# A minibinder against a YhcH/YjgK/YiaL family protein

The surface covered by this binder had two characters. Its strands offered aromatic side chains and accessible backbone, while the loops beside them were rich in aspartate and glutamate. It belonged to a YhcH/YjgK/YiaL family protein from Rubritalea tangerina.

The target sequence: MKRPVCRTFSSHLTYAINVLMTITSLQECVQQAHLTKPMQMAIDFLKTLDPSNPPAEGKIDIDGDTVFAFSQRYDTKEAEDVLYEAHRDYLDIQYLVSGSERMGWTPIDQLDVTQAYDQEDDFLLGKPKAEHAHTPFTAGQVMILHPSDAHAPGINLNGQSQEVRKIVLKVAIGPVA

The starting minibinder, 63 residues long: RRRKAGKFVLLYALRVFGDNESDYELFMEYLSRVRSGDDDEEELDRIYRSMSPRAQSIVDSLF

The two are predicted to dock like this:
Amino acid sequence: MKRPVCRTFSSHLTYAINVLMTITSLQECVQQAHLTKPMQMAIDFLKTLDPSNPPAEGKIDIDGDTVFAFSQRYDTKEAEDVLYEAHRDYLDIQYLVSGSERMGWTPIDQLDVTQAYDQEDDFLLGKPKAEHAHTPFTAGQVMILHPSDAHAPGINLNGQSQEVRKIVLKVAIGPVA
Amino acid sequence: RRRKAGKFVLLYALRVFGDNESDYELFMEYLSRVRSGDDDEEELDRIYRSMSPRAQSIVDSLF
């Protein structure tokens, strides 16, 4: 039996029969045996971080267009003030260095697209069709988001805005040009 | 030679500059000129110098 890449929730009884977003600790992700090589590069990068001294804001080159990251700093907002997004060419491995937020999530087929897919920046924007999950996302946690995972980062955890420092790794799903 | 912006810089700007409208507008103008191949280095420098130090550092990393 193959070991999973990261812990995946499949407990939804209603309608989510495909890929769900994964949330786990960095330690648990590091112990996975079946990461793809690009995903392993991304996890290896996270292992090098000192949480008390996060990388400077901006882009971090890891392996060309196959694996790269963004170091982000932003303040959380009310749920109605955040954007729902999805990607096609890359999956996200998000690591929260400091602060806390809620992540809004819905399957991509439950998103009404309001801004069409932008190939250059690999994103679309939309609004959820119906009631959907928000999950706490706190420092030390890793979240893996696939193209089927429409998501809205940066929601206030307890009704209060706070600063978040986050690493967003982009891992190419297929060949890059 | 002019750097090319990679993927995701638009969404990055929306997220990290959301509370600083001046840096957001300057970044978006800078990005638009770079992507269109504008070679007016004086105007690119003027836009860059108008940004906050934080935005300048981010531009240096992205481009």

All structures and binding changes here were computed, with nothing measured in the lab.

At the start, binder Phe8 lay among the target's Phe68, Phe70, His87 and Tyr90, just ahead of the binder's first helix. That helix contacted the target's strands, the second helix reached an acidic loop, and the fourth rested along target Glu57 to Lys59. Each round added mutations to the template, meaning the best design so far.

## The first helix and its neighbours

Round 1 combined F8R, L10H, V16E and D19R, and the variant's predicted engagement with the target faded sharply. In the template, binder Phe8 had sat in the aromatic cluster, Leu10 against target Phe123 and Val16 against target Gln72. Making all three polar or charged plausibly cost that packing, but the variant could not be placed reliably, so its contacts were unknown.

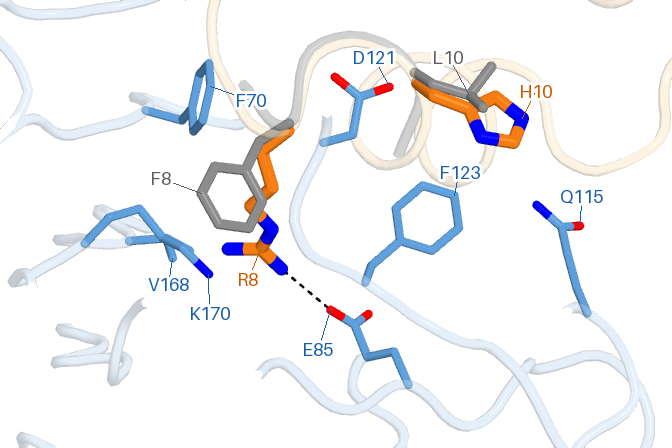
F8R and L10H are shown near target Phe70, Asp121 and Phe123, with old side chains gray, new ones orange and target residues blue. Only one of the repeated predictions is pictured each time, with dashes for its possible hydrogen bonds; the text follows the consensus of the predictions, so the two can differ.

In round 2, D19N with R54L was predicted to weaken binding greatly. Binder Asn19 removed a negative charge near target Asp75, which should have been welcome. But binder Arg54 had formed a salt bridge with target Glu57 and a hydrogen bond to the backbone of target Arg73, whereas leucine only grazed Glu57. Those losses probably outweighed any relief.

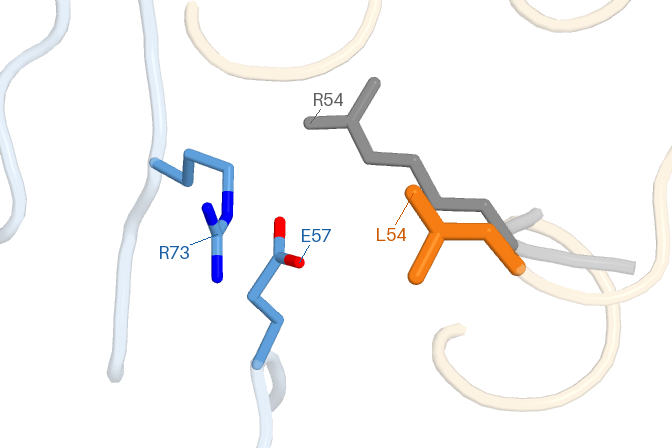
R54L is shown with target Glu57 and Arg73.

With F8Q, Y12S, D19H and R35K applied in round 3, modelled binding was greatly reduced. No dependable arrangement emerged. The binder had lost two rings that lay against target Phe70, a likely cost, though it had also changed Arg35, the partner of target Glu120 and Asp121.

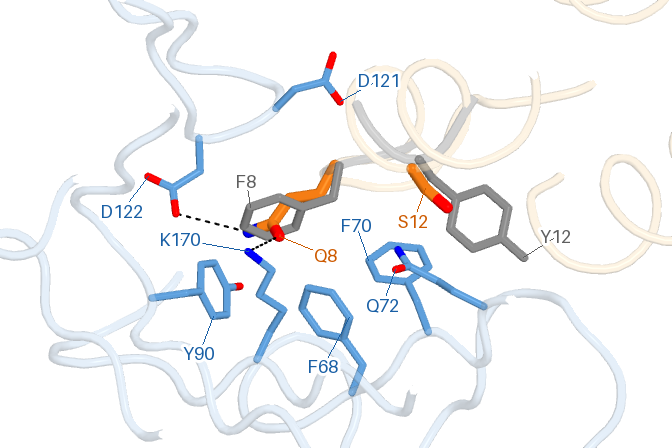
F8Q and Y12S appear with target Phe68, Phe70, Gln72 and Tyr90.

Swapping in F8Y and L11Q for round 4 gave a weaker predicted binder. Binder Tyr8 kept much of the aromatic packing and gained a backbone hydrogen bond with target Glu120, but lost target His87 and Lys170. Binder Gln11 traded leucine's contact with target Phe123 for a hydrogen bond to target Glu85. The new bonds apparently did not repay the lost packing.

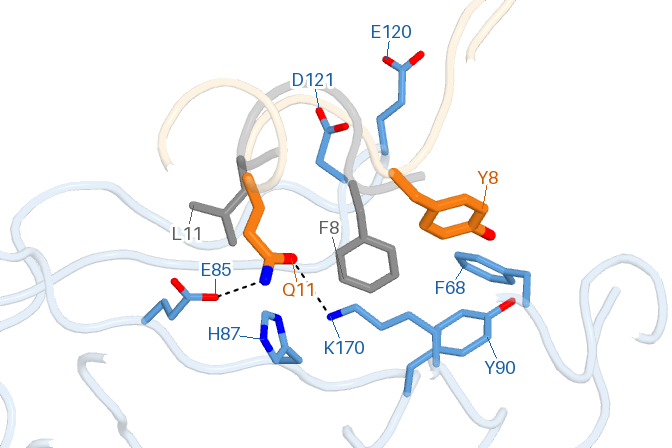
F8Y and L11Q appear with target Glu85, His87, Tyr90 and Glu120.

Round 5 brought F8L, L11S, R15H and R35F, and computed engagement fell steeply. Binder Arg15 had paired with target Glu85, and binder Arg35 with the acidic loop. Removing both charges opposite such an acidic surface may have hurt, but the complex was too uncertain to tell.

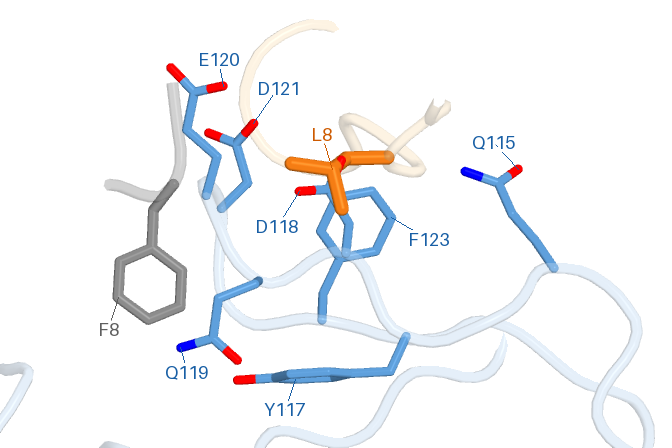
F8L is laid onto the earlier design's pose, near target Tyr117, Glu120 and Phe123.

Round 6, with F8G, L11Y, Y12P and I58L, was predicted to weaken binding severely. Glycine left binder position 8 without a side chain, and proline, which lacks a backbone amide hydrogen, may have disrupted the first helix. Without a trustworthy placement, both explanations remained inferences.

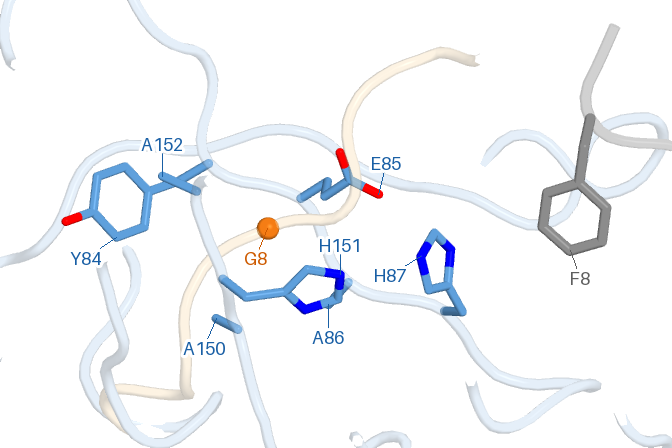
F8G is overlaid on the earlier pose, near target Tyr84, Glu85 and His87.

With F8H and L10A applied in round 7, predicted binding was enhanced. Binder His8 kept phenylalanine's neighbours apart from target His87, and added a hydrogen bond to the backbone of target Asp121. A flat but polar ring may suit this spot, where aromatic and acidic residues meet. Binder Ala10 gave up contact with target Phe123 but kept its backbone bond to Asp121. Neither mutation was tested alone, and both entered the template.

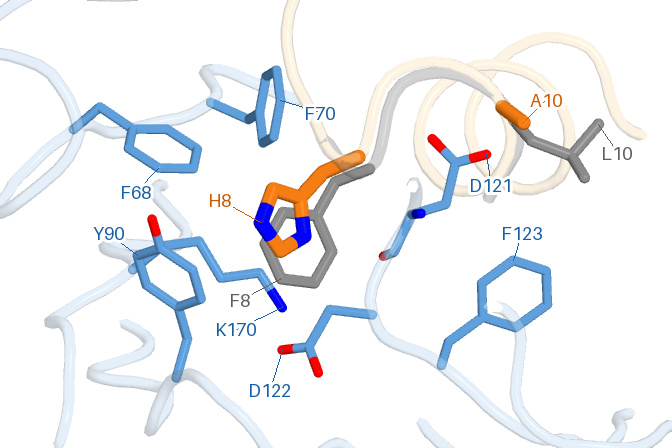
F8H and L10A appear with target Phe70, Tyr90, Asp121 and Phe123.

## Along the target's strands

Swapping in V16I and S61G for round 8 left a binder expected to hold less well. Binder Ile16 rested on target Gln72 just as valine had. Binder Gly61, however, lost serine's hydrogen bond to the backbone of target Lys59, and binder Arg15 traded packing on target Tyr74 for a bond to the backbone of target Leu83. Either loss could have mattered, as could glycine's tendency to loosen helices.

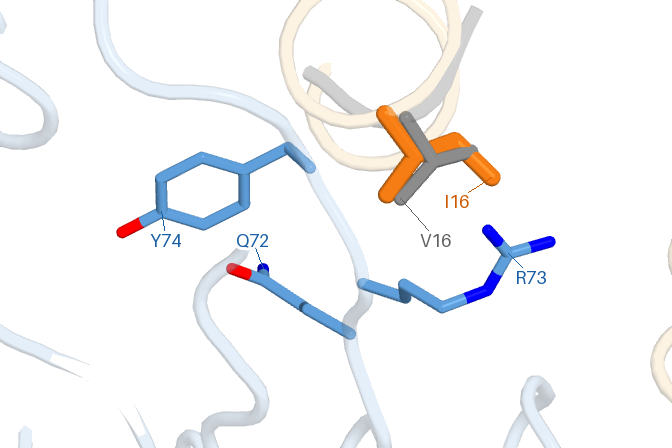
V16I is shown with target Gln72, Arg73 and Tyr74.

Round 9 introduced H8Q, Y12K, V16A and R35I, and modelled engagement dropped far below the template's. The variant had no convincing position on the target. As in round 3, the binder's rings at 8 and 12 disappeared together with Arg35, suggesting that something in this group was important.

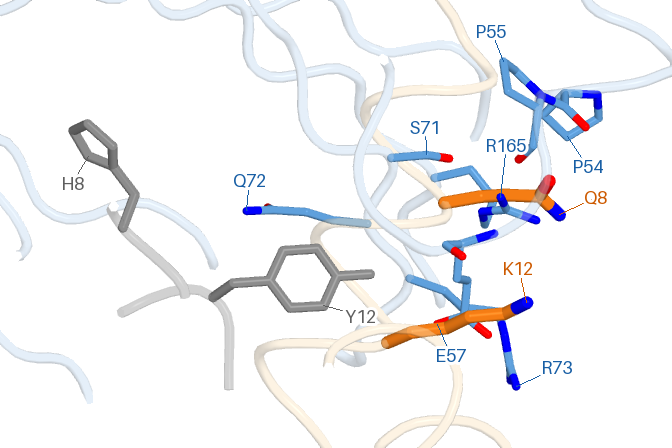
H8Q and Y12K are laid onto the earlier pose, near target Glu57, Ser71 and Gln72.

In round 10, K7Y, L14Y, R15L and S61A were predicted to weaken binding greatly. Binder Lys7 and Leu14 had only brushed the target in this template, whereas binder Arg15 had lain against target Tyr74 and Pro153 while pairing with Glu85. Losing the arginine was therefore a natural suspect, although the new contacts could not be established.

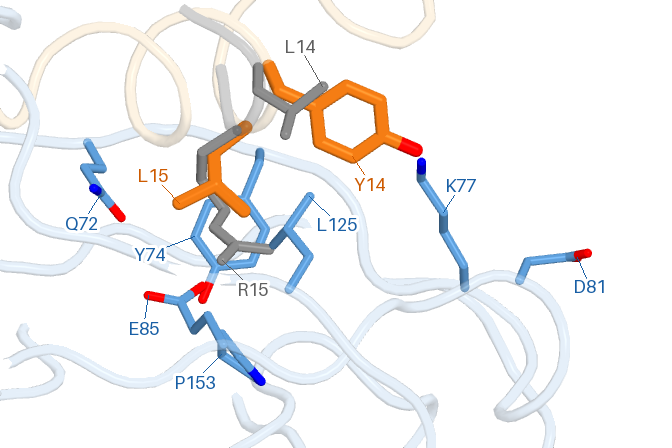
R15L and L14Y are overlaid on the earlier pose, near target Tyr74, Glu85, Leu125 and Pro153.

With K7R and L11Q applied in round 11, computed binding was roughly maintained. Binder Arg7 turned lysine's glancing contacts into a salt bridge with target Asp89 and a bond to the backbone of target Gln119. Binder Gln11 bonded to target Glu85 and, this time, stayed against target Phe123. The extra bonds brought no clear advantage, and the template was unchanged.

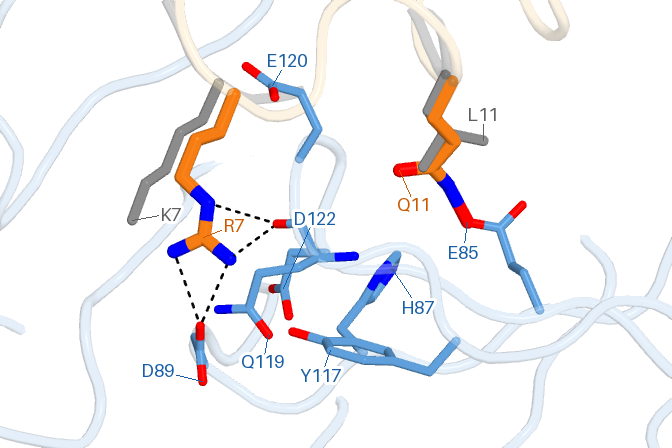
K7R and L11Q appear with target Glu85, Asp89 and Gln119.

Swapping in A5P, Y12F, L14Q and L62V for round 12 produced a stronger predicted binder. Where alanine had made no lasting contact, binder Pro5 formed a backbone hydrogen bond to target Lys59. Nearby, binder Arg3 gained a salt bridge with target Asp61, and binder Lys7 engaged target Gln119 and Asp121. Proline may have stiffened this loop in a useful shape.

There were losses too. Binder Phe12 kept tyrosine's packing but not its bonds to the backbone of target Gly58 and Ser71. Binder Gln14 had no steady partner, Val62 only skimmed target Lys59, and His8 lost target Phe68 and some contact with Asp121. No single mutation could claim the gain, and all four were carried forward.

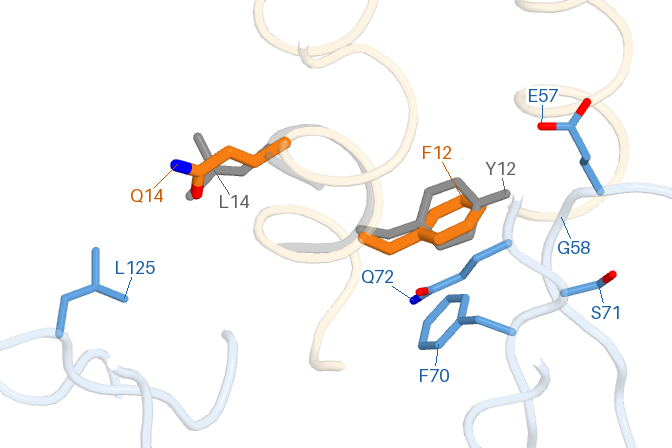
Y12F and L14Q appear with target Gly58, Phe70, Ser71 and Leu125.

Round 13 paired L11Q with S61A, and predicted engagement faded sharply. Binder Gln11 bonded to target Glu85 but left Phe123, while binder Ala61 lost the bond to the backbone of target Lys59. The whole binder shifted, loosening contacts with target Asp121. Glutamine at 11 had been tolerated in round 11, so its effect may have depended on the surrounding residues, or losing the serine may have been the larger cost.

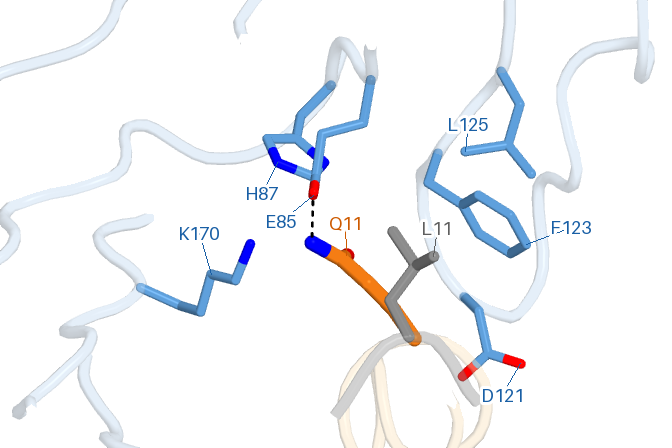
L11Q is shown with target Glu85, His87 and Phe123.

## The binder's leading loop and the target's acidic residues

In round 14, K7E with A10N was predicted to weaken binding severely. Binder Lys7 had rested against target Tyr90 and Asp121, and the backbone of binder Ala10 had bonded to that same aspartate. Glutamate would plausibly be repelled there, though no reliable complex was available to show it.

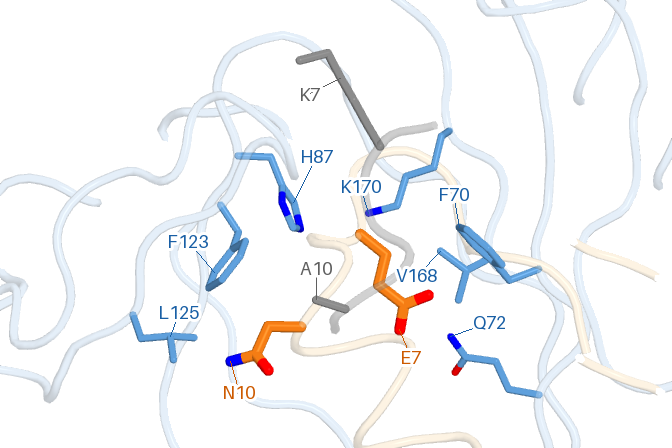
K7E and A10N are laid onto the earlier pose, near target Phe70, His87 and Phe123.

With R3E, L11K, R15N and D19Y applied in round 15, modelled binding was greatly reduced. Binder Lys11 gained a salt bridge with target Glu85, and binder Tyr19 reached target Leu83. Against that, binder Asn15 lost arginine's packing and salt bridge, binder Glu3 lost target Asp61, and the leading loop released its bonds to target Lys59 and Gln119. Giving Glu85 a different partner apparently could not compensate.

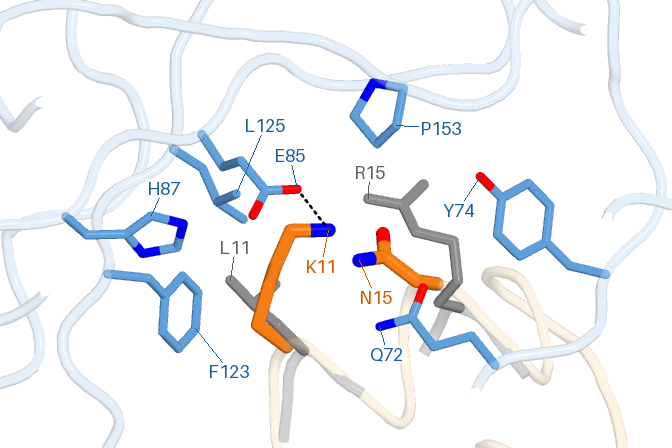
L11K and R15N appear with target Tyr74, Glu85, Phe123 and Pro153.

Swapping in L11T and V16A for round 16 gave a much weaker predicted binder. Binder Thr11 kept target Phe123 but no longer reached Glu85, and binder Ala16 lost target Gln72. The smaller side chains probably left the helix less snug. The leading loop also lost bonds to target Lys59, Asp61 and Gln119, a distant effect the local contacts did not explain.

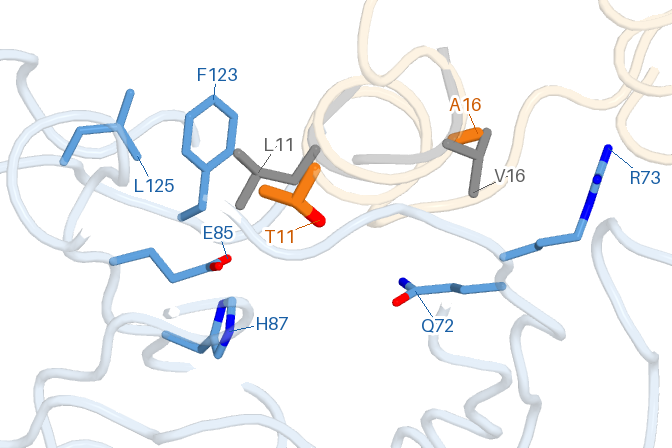
L11T and V16A appear with target Gln72, Glu85 and Phe123.

Round 17 combined H8S and R15E, and computed engagement fell steeply. The variant's placement was unresolved. Serine removed the binder ring that had sat against target Phe70 and Tyr90, while glutamate put a negative charge where arginine had paired with target Glu85. Either could have been costly.

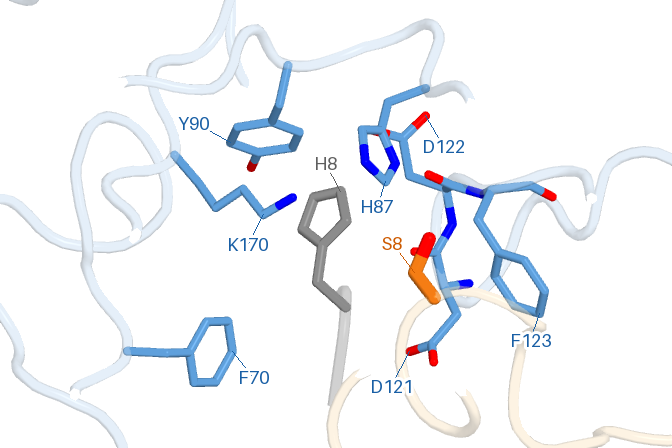
H8S is overlaid on the earlier pose, near target Phe70, Tyr90 and Asp121.

## The whole interface

The best predicted design was the template from round 12, carrying A5P, F8H, L10A, Y12F, L14Q and L62V. Its interface was modelled with confidence.

Its sequence: RRRKPGKHVALFAQRVFGDNESDYELFMEYLSRVRSGDDDEEELDRIYRSMSPRAQSIVDSVF

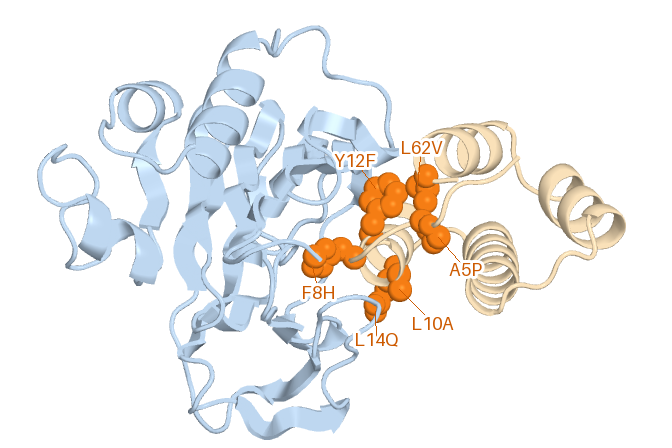
The final complex shows the target in pale blue, the binder in pale orange and the side chains changed from the start as orange spheres.

So what did this target want? Since mutations always came in groups, the lessons were inferences. The predictions favored rings at binder positions 8 and 12, against target Phe70, with histidine and phenylalanine in the best design. The binder's backbone at 8 to 10 held target Asp121, and alanine sufficed at 10. Binder Leu11 and Val16 supplied helix packing, while Pro5 and Ser61 bonded to target Lys59.

They also favored positive side chains facing the target's acids: binder Arg3 at Asp61, Arg15 at Glu85, Arg35 at Glu120 and Asp121, Arg54 at Glu57, and lysine or arginine at binder position 7. The changes to avoid, by these predictions, were removing or reversing those charges, stripping the rings, shrinking binder positions 11 and 16, and giving up the hydroxyl of binder Ser61.